# Designing a minibinder against a lipocalin-like domain

This site on a lipocalin-like domain-containing protein from an Armatimonadota bacterium posed a mixed chemical problem. A binder had to cover strand valines and a proline-rich loop while accommodating the backbone polar groups and charged side chains around them. Every structure and binding effect described here was computed, not measured.

Target sequence: MSSESSHSVAGGWLGAYYFESRTRTPVRFEASFARLTDAEGNGERFGGSILDDEGGSGSAVVSHGVQQGNFVRFVKVPNPPAPGLFPANYVGTLSEDGRVITGHWKITLGESRRSRAREIVGTWEARRLWHADESETGQEAEAERELTTVG

Starting binder, 91 residues: MSEKEKLLKELLSLSNAKNFDEFLKMARELISKVDESKMSKEERKYFRLAKRYLEKKAKKPDEIDESDFYYIKAVFQYLMQAALLGDALNQ

Backbone model:
């Protein structure tokens, strides 16, 4: 845990991903990341879930999430599996204030038959909605938002 | 525990493999326990894709770095999950 210069990716996020081909419409998503306990101490592991808007993968899980400083990596795995969907590799950089991630994603289709593995690529961004590791601060922030809204 | 539930539990345990050689051994063992004659046509399609994907990666182990290993695990597990849950997922 780098307490001086990076924020945990754990929390809630609202974002979108974009295709390299301009003919494909961007897809909005919401994501929730949660820190996992890692007895080995190799960077911060995380899991989570992602829900894509129309045109995306629908529901997906975060597999093999790793955060090292501001660097973030995970595999987005559609769940349940479905025709036309495939796991995507996501990499990104968390901003210094911990509020934004920007990065790239890639789907590598296995093989091979005709040439090298086929790759589908794009970019993504997400903005943080809440922090997971500030249990009291997170609860206070939610309470403050509720009071402000009602007030 | 049903045979399918036992296979799914074993499939999830593949995430614990620490390197590609260990993963390959575990994945091949899981594959050997699957009875294709009990699979639907679509389930069998995914099962065969999973086997083909795994064996192609096994032919070039020197090209698999740590990032590739995580993705390979996720893809194999995804394809096997589709094979083992096929009809239930489509309904």
């Amino acid at each position: 845990m780098s307490s001086e210069s990076s924020h945990s990716v754990a929390g809630g996020w609202l974002g979108a991903y974009y295709f390299e081909s301009r003919t494909r419409t961007p897809v909005r998503f919401e994501a929730s990341f949660a820190r996992l306990t890692d007895a080995e101490g190799n960077g911060e592991r995380f899991g989570g879930s992602i829900l894509d808007d129309e045109g995306g993968s629908g529901s997906a899980v975060v597999s093999h999430g790793v955060q090292q400083g501001n660097f973030v990596r995970f595999v987005k795995v559609p769940n349940p599996p479905a025709p036309g969907l495939f796991p995507a590799n996501y990499v990104g950089t968390l901003s210094e204030d911990g509020r934004v991630i920007t990065g790239h994603w890639k789907i590598t289709l296995g093989e091979s038959r005709r040439s090298r593995a086929r790759e589908i690529v794009g970019t993504w961004e997400a903005r943080r909605l809440w922090h997971a590791d500030e249990s009291e601060t997170g609860q206070e922030a939610e309470a403050e938002r509720e009071l402000t809204t009602v007030g | 525990m049903s045979e399918k539930e036992k296979l799914l539990k074993e499939l999830l345990s593949l995430s614990n493999a620490k390197n590609f050689d260990e993963f390959l051994k575990m994945a091949r063992e899981l594959i050997s326990k699957v009875d294709e004659s009990k699979m639907s046509k679509e389930e069998r399609k995914y099962f065969r894709l999973a086997k083909r994907y795994l064996e192609k990666k096994a032919k070039k182990p020197d090209e698999i770095d740590e990032s590739d290993f995580y993705y390979i695990k996720a893809v194999f597990q995804y394809l096997m999950q589709a094979a083992l849950l096929g009809d239930a997922l489509n309904q």

The binder met the target mainly through helix 4, while helix 3 reached the target loop carrying Gly110 and Glu111. Each step applied edits to the running best, initially the starting binder, and was compared with it.

## Helix 4 against the strands and the proline-rich loop

With Lys56→Glu/Ser67→Phe/Ala82→Gly in place, the binder was predicted to bind far worse. Originally, binder Lys56 had rested against target Glu111, Ser67 had grazed target Arg73 and Asn89, and Ala82 had touched target Pro81. The variant could not be placed reliably, so its contacts were unknown. Phenylalanine might have crowded the strands, or glycine might have loosened helix 4, but no single edit could be blamed.

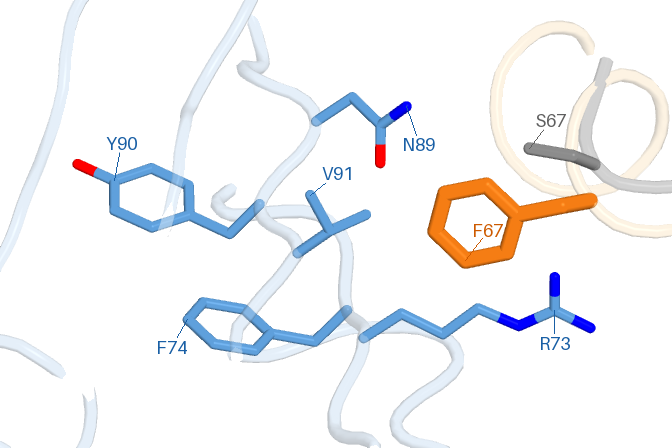
Ser67→Phe near target Arg73 and Asn89, with the old side chain gray, the new one orange and target residues blue. Only one of the repeated predictions is pictured each time, with dashes for its possible hydrogen bonds; a bond that most other predictions lack is treated as absent in the text.

The computed verdict on Lys18→Ile/Tyr70→His/Tyr71→Lys was a large loss in affinity. Binder Tyr70 had hydrogen-bonded to target Arg45 and leaned on His64 and Arg73. Binder Tyr71 had covered target Val75, Pro87, Ala88, Asn89 and Thr108, bonding to the backbone of Pro87 and Thr108, while binder Lys18 had no lasting contact. No dependable complex emerged, plausibly because a flexible, charged lysine was a poor substitute for such a well-packed ring.

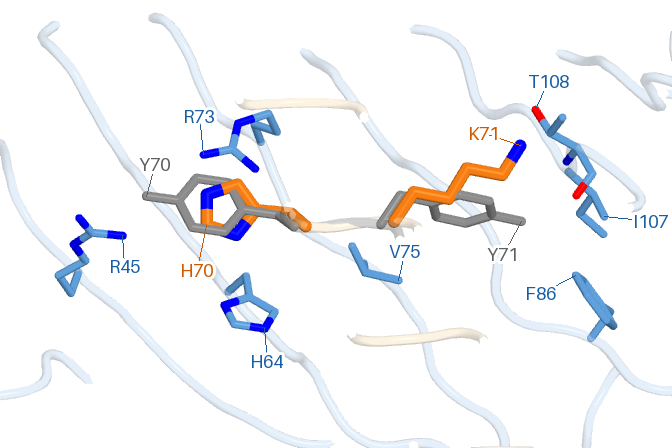
Tyr71→Lys/Tyr70→His laid onto the earlier pose, among target Arg45, His64, Arg73, Val75 and Thr108.

Predicted binding, given Tyr53→Val/Tyr78→Phe, dropped sharply, and the binder's position became uncertain. Binder Tyr78 had nestled among target Val77, Pro78, Pro81, Phe86 and Pro87, hydrogen-bonding to the target backbone at Ala82 and Leu85. Phenylalanine kept the ring without the hydroxyl, which suggested that those bonds mattered. However, binder Tyr53, which had lain against target Gly110, was replaced at the same time.

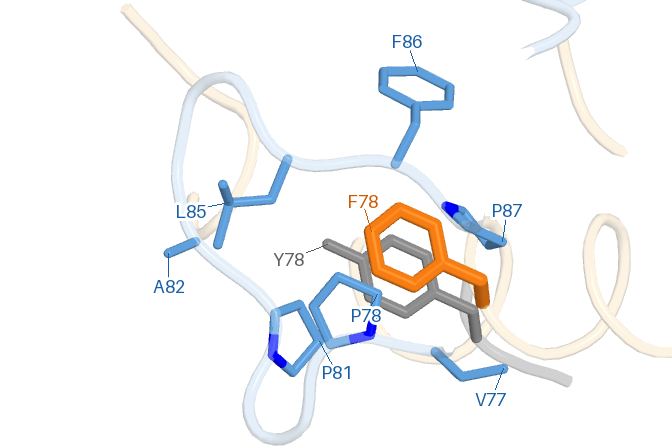
Tyr78→Phe beside target Val77, Pro81, Ala82, Leu85 and Phe86.

The Tyr71→Leu/Ala82→Met variant's modelled affinity decreased greatly, with no trustworthy bound arrangement. Leucine kept binder position 71 hydrophobic, but offered neither a flat ring nor a hydroxyl for the backbone of target Pro87 and Thr108. Methionine may also have been too bulky where alanine had met target Pro81.

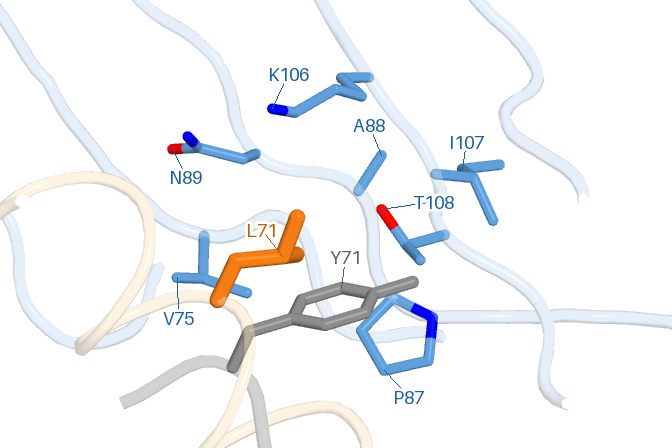
Tyr71→Leu near target Val75, Pro87, Asn89 and Thr108.

As a result of Lys73→Ser/Tyr78→Met, much of the predicted affinity was lost. Binder Lys73 had only brushed target His64, making the removal of binder Tyr78 the likelier cause. Aromatic faces tend to stack well on prolines, and methionine supplied neither that face nor the hydroxyl. Without a reliable complex, this remained an inference.

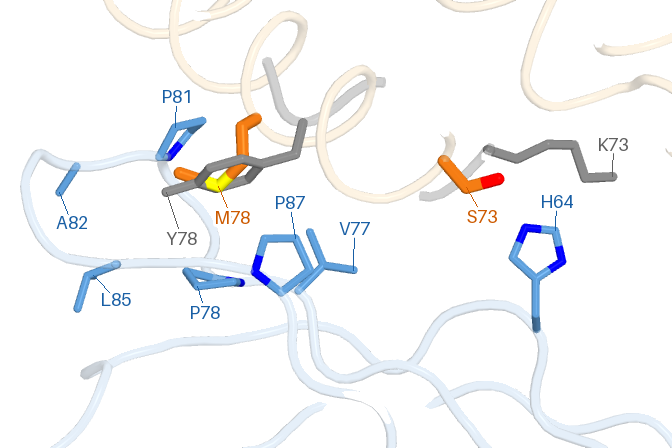
Tyr78→Met/Lys73→Ser overlaid on the earlier pose, with target His64, Val77, Pro81 and Pro87.

Tyr70→Arg/Gln81→Asn greatly weakened computed binding and left the binder without a clear placement. Arginine put a positive charge where tyrosine had faced target Arg45 and Arg73, probably inviting repulsion. Binder Gln81 had hydrogen-bonded to target Asn79 and touched Pro81, which the shorter asparagine might have struggled to reach. The starting design remained the running best.

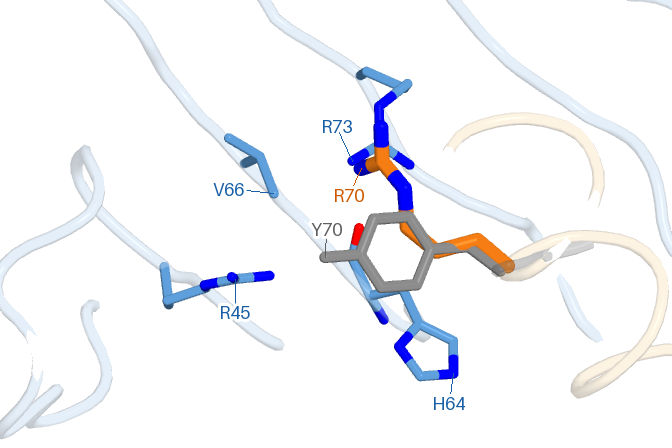
Tyr70→Arg laid onto the earlier pose, near target Arg45, His64 and Arg73.

## The rim of the site and the supporting helices

With Lys9→Glu/Gln81→Tyr in place, the binder was predicted to bind better and became the running best. Binder Tyr81 gave up the hydrogen bond to target Asn79 but still lay against target Pro81, where an aromatic ring plausibly fitted better than an amide. Binder position 9, in helix 1, made no persistent contact before or after, although its charge reversal could have contributed indirectly.

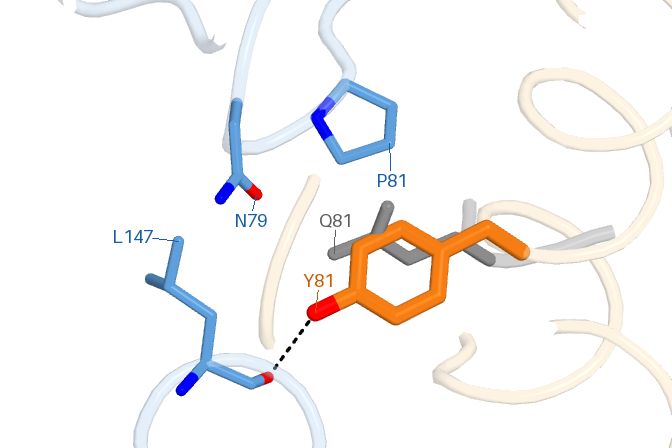
Gln81→Tyr beside target Asn79 and Pro81.

The prediction for Glu5→Met/Leu12→Glu/Lys56→Ser was a loss in affinity, and the edits were dropped. Binder Ser56 touched target Glu111 as lysine had, and binder positions 5 and 12 stayed out of the interface. The contacts therefore did not explain the result. Exchanging leucine for a charged residue in helix 1 may have unsettled the binder's own fold.

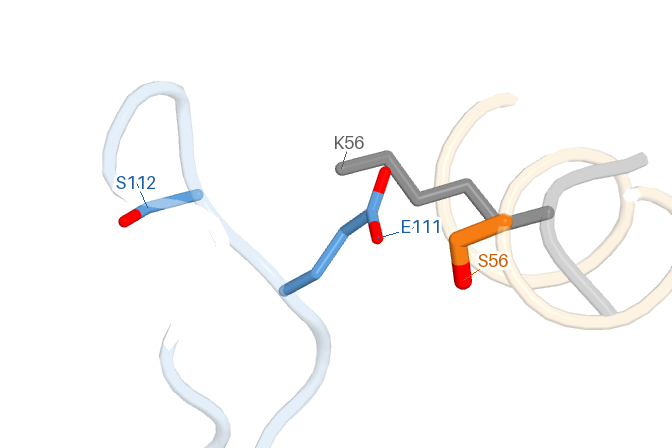
Lys56→Ser next to target Glu111 and Ser112.

## The target's arginine pair

Modelled binding, given Tyr70→Glu/Gln77→Thr, fell steeply. In the running best, Tyr70 had rested on target His64 and Arg73, while Gln77 had only skimmed target His64. An acid might have been expected to suit the nearby arginines, yet the variant found no convincing position. Complementary charge was evidently insufficient in this combination, perhaps because glutamate fitted poorly or because the β-branched threonine weakened helix 4.

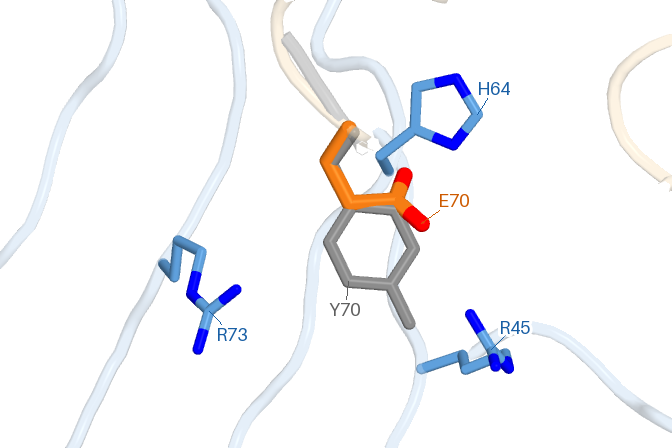
Tyr70→Glu superimposed on the earlier pose, with target Arg45, His64 and Arg73.

The Tyr70→Asp/Asp87→Gly variant's predicted affinity increased, and both edits were carried forward. Binder Asp70 kept the contact with target His64 and formed a salt bridge with target Arg73, against which binder Ser67 now also settled. Position 87, in a binder loop, had no regular target contact in either form. The salt bridge was the likeliest source of the gain. Aspartate's shorter reach may have suited it better than glutamate's, though the two acids came with different companion edits.

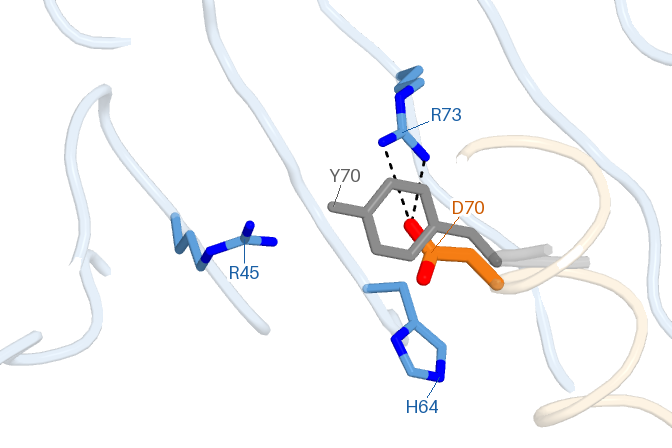
Tyr70→Asp facing target Arg45, His64 and Arg73.

## Helices 3 and 4 across the site

As a result of Leu49→Met/Lys56→Glu/Leu89→Ala, computed affinity was gained, giving a new running best. Binder Lys56 had by then only grazed target Glu111 and Ser112. Glu56 pressed against target Glu111 and hydrogen-bonded to its backbone, which may have outweighed the closeness of like charges. Binder position 49 stayed clear of the target, and Ala89 kept little of leucine's contact with target Pro81. Lys56→Glu had also appeared in the first step, so that loss now seemed more likely to reflect its companions or the earlier background.

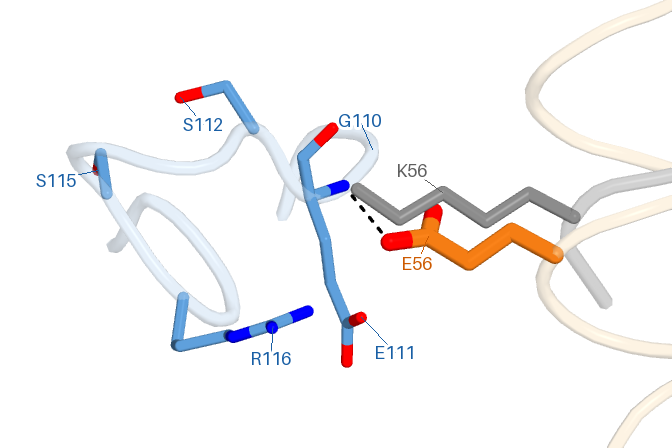
Lys56→Glu alongside target Gly110, Glu111 and Ser112.

Glu56→Val/Glu66→Ala/Tyr78→Leu severely weakened predicted binding, and no credible complex remained. The edits removed side chains from separate parts of the interface. Binder Glu56 had bonded to the backbone of target Glu111, Glu66 had formed salt bridges with target Arg45 and Arg73, and Tyr78 had filled the target's proline-rich loop. None of the nonpolar replacements could reproduce the polar interactions, but their separate costs were unknown.

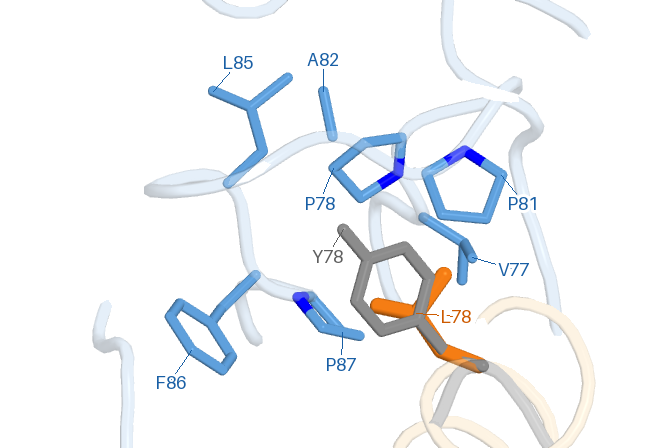
Tyr78→Leu laid onto the earlier pose, among target Val77, Pro81, Leu85, Phe86 and Pro87.

With Tyr78→Leu/Tyr81→Met/Gly87→Ala in place, the binder was expected to bind far worse and could not be positioned with confidence. Here the binder's acids were intact, but both rings that had touched target Pro81 were gone. Binder Gly87 had lain outside the interface. The loss of Tyr78, shared with earlier steps that fared similarly, was the leading suspect.

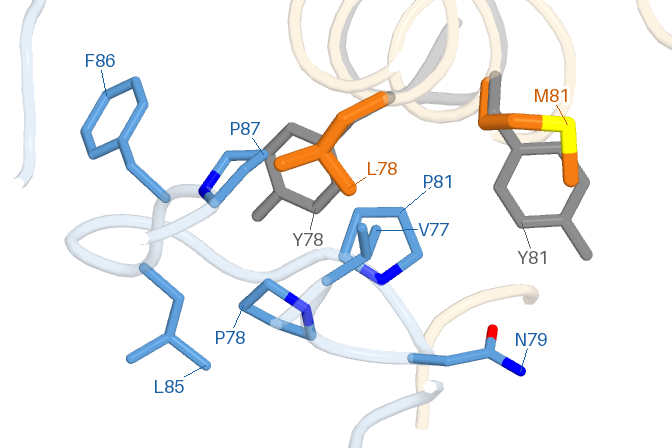
Tyr78→Leu/Tyr81→Met overlaid on the earlier pose, near target Pro78, Asn79, Pro81 and Phe86.

The modelled outcome of Tyr46→Phe/Lys59→Glu was a loss in affinity, so neither edit was kept. Binder residue 46 only brushed target Ala82 and Pro83, with or without its hydroxyl, and binder residue 59 had no stable partner on the target. These unchanged contacts offered no explanation.

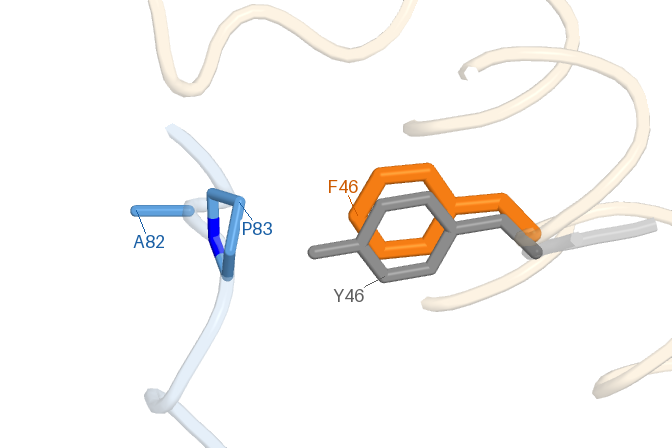
Tyr46→Phe near target Ala82 and Pro83.

Computed binding, given Glu56→His/Asp70→Trp, dropped a long way. Binder His56 still touched target Glu111 and hydrogen-bonded to it. Binder Trp70 kept the contact with target His64 but lost the salt bridge to Arg73. Nearby, binder Glu66 lost its bridge to target Arg45, and Ser67 no longer sat against target Arg73. This pattern suggested that the bulky, neutral indole had disrupted the network around the arginines, though a contribution from histidine could not be excluded.

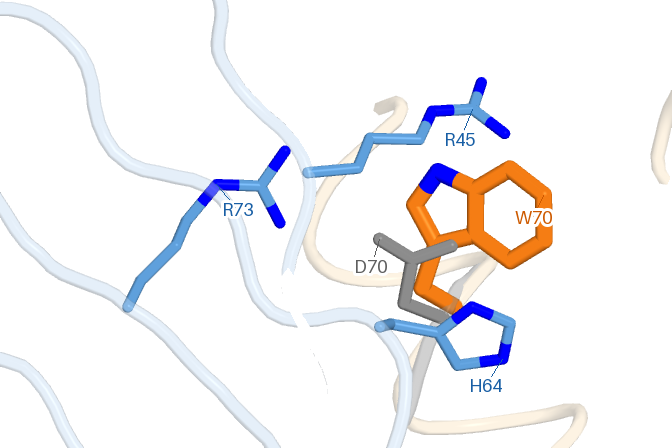
Asp70→Trp beside target Arg45, His64 and Arg73.

The Arg52→Leu/Glu56→Asp/Lys73→Ser variant's predicted affinity decreased sharply, with no dependable placement. Binder Arg52 and Lys73 had made only glancing contact with target Glu111 and His64, respectively. Aspartate may have been too short to keep Glu56's backbone hydrogen bond while still carrying a charge that repelled target Glu111. Earlier designs had been placed without that bond, however, so its loss was at most a partial explanation.

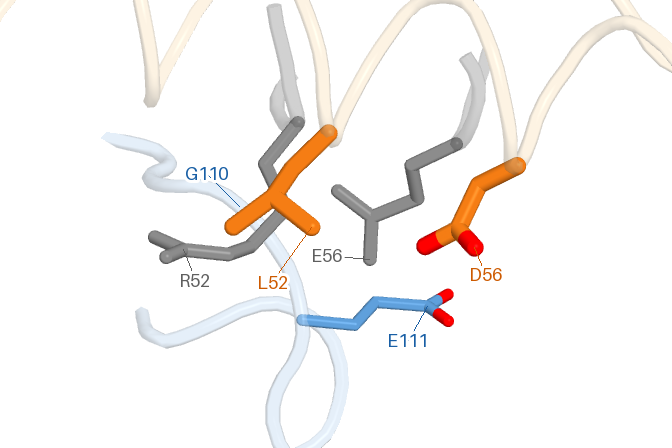
Glu56→Asp/Arg52→Leu superimposed on the earlier pose, with target Gly110 and Glu111.

## The interface as a whole

The overall best design was the one completed by Leu49→Met/Lys56→Glu/Leu89→Ala, which also carried Lys9→Glu/Gln81→Tyr and Tyr70→Asp/Asp87→Gly. It was predicted to bind far better than the start, through a confidently modelled interface.

Final binder sequence: MSEKEKLLEELLSLSNAKNFDEFLKMARELISKVDESKMSKEERKYFRMAKRYLEEKAKKPDEIDESDFDYIKAVFQYLMYAALLGGAANQ

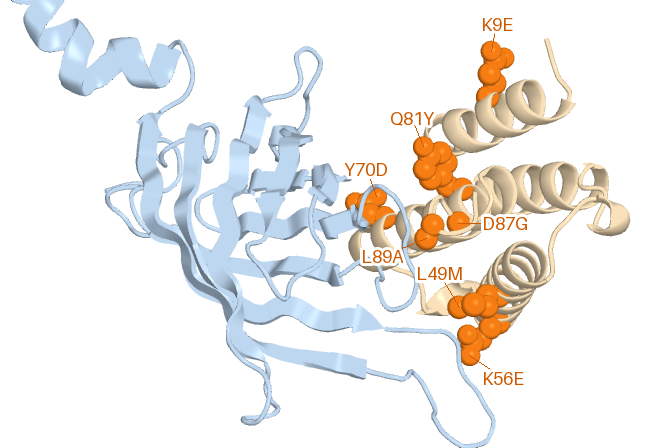
The final complex, with the target pale blue, the binder pale orange and side chains that differ from the start as orange spheres.

The predictions favored tyrosines at binder positions 71 and 78, each combining ring packing on the target's valines and prolines with hydrogen bonds to its backbone. Small nonpolar binder residues filled in around them: Ala74 against target Val75, Val75 against target Pro87, and Ala82 against target Pro81. At the edges, the favored binder offered Glu66 and Asp70 to the target's arginine pair, Tyr81 to target Pro81, and Glu56 to the backbone of target Glu111.

Because edits always came in groups, these preferences were inferred rather than isolated. The predictions argued against replacing binder Tyr71 or Tyr78, even with other hydrophobic residues. They also disfavored the combinations that put histidine, arginine, glutamate or tryptophan at binder position 70, or glycine or methionine at position 82. Overall, they favored a helix that kept its central tyrosines, flanked them with compact side chains and presented a short acid to target Arg73.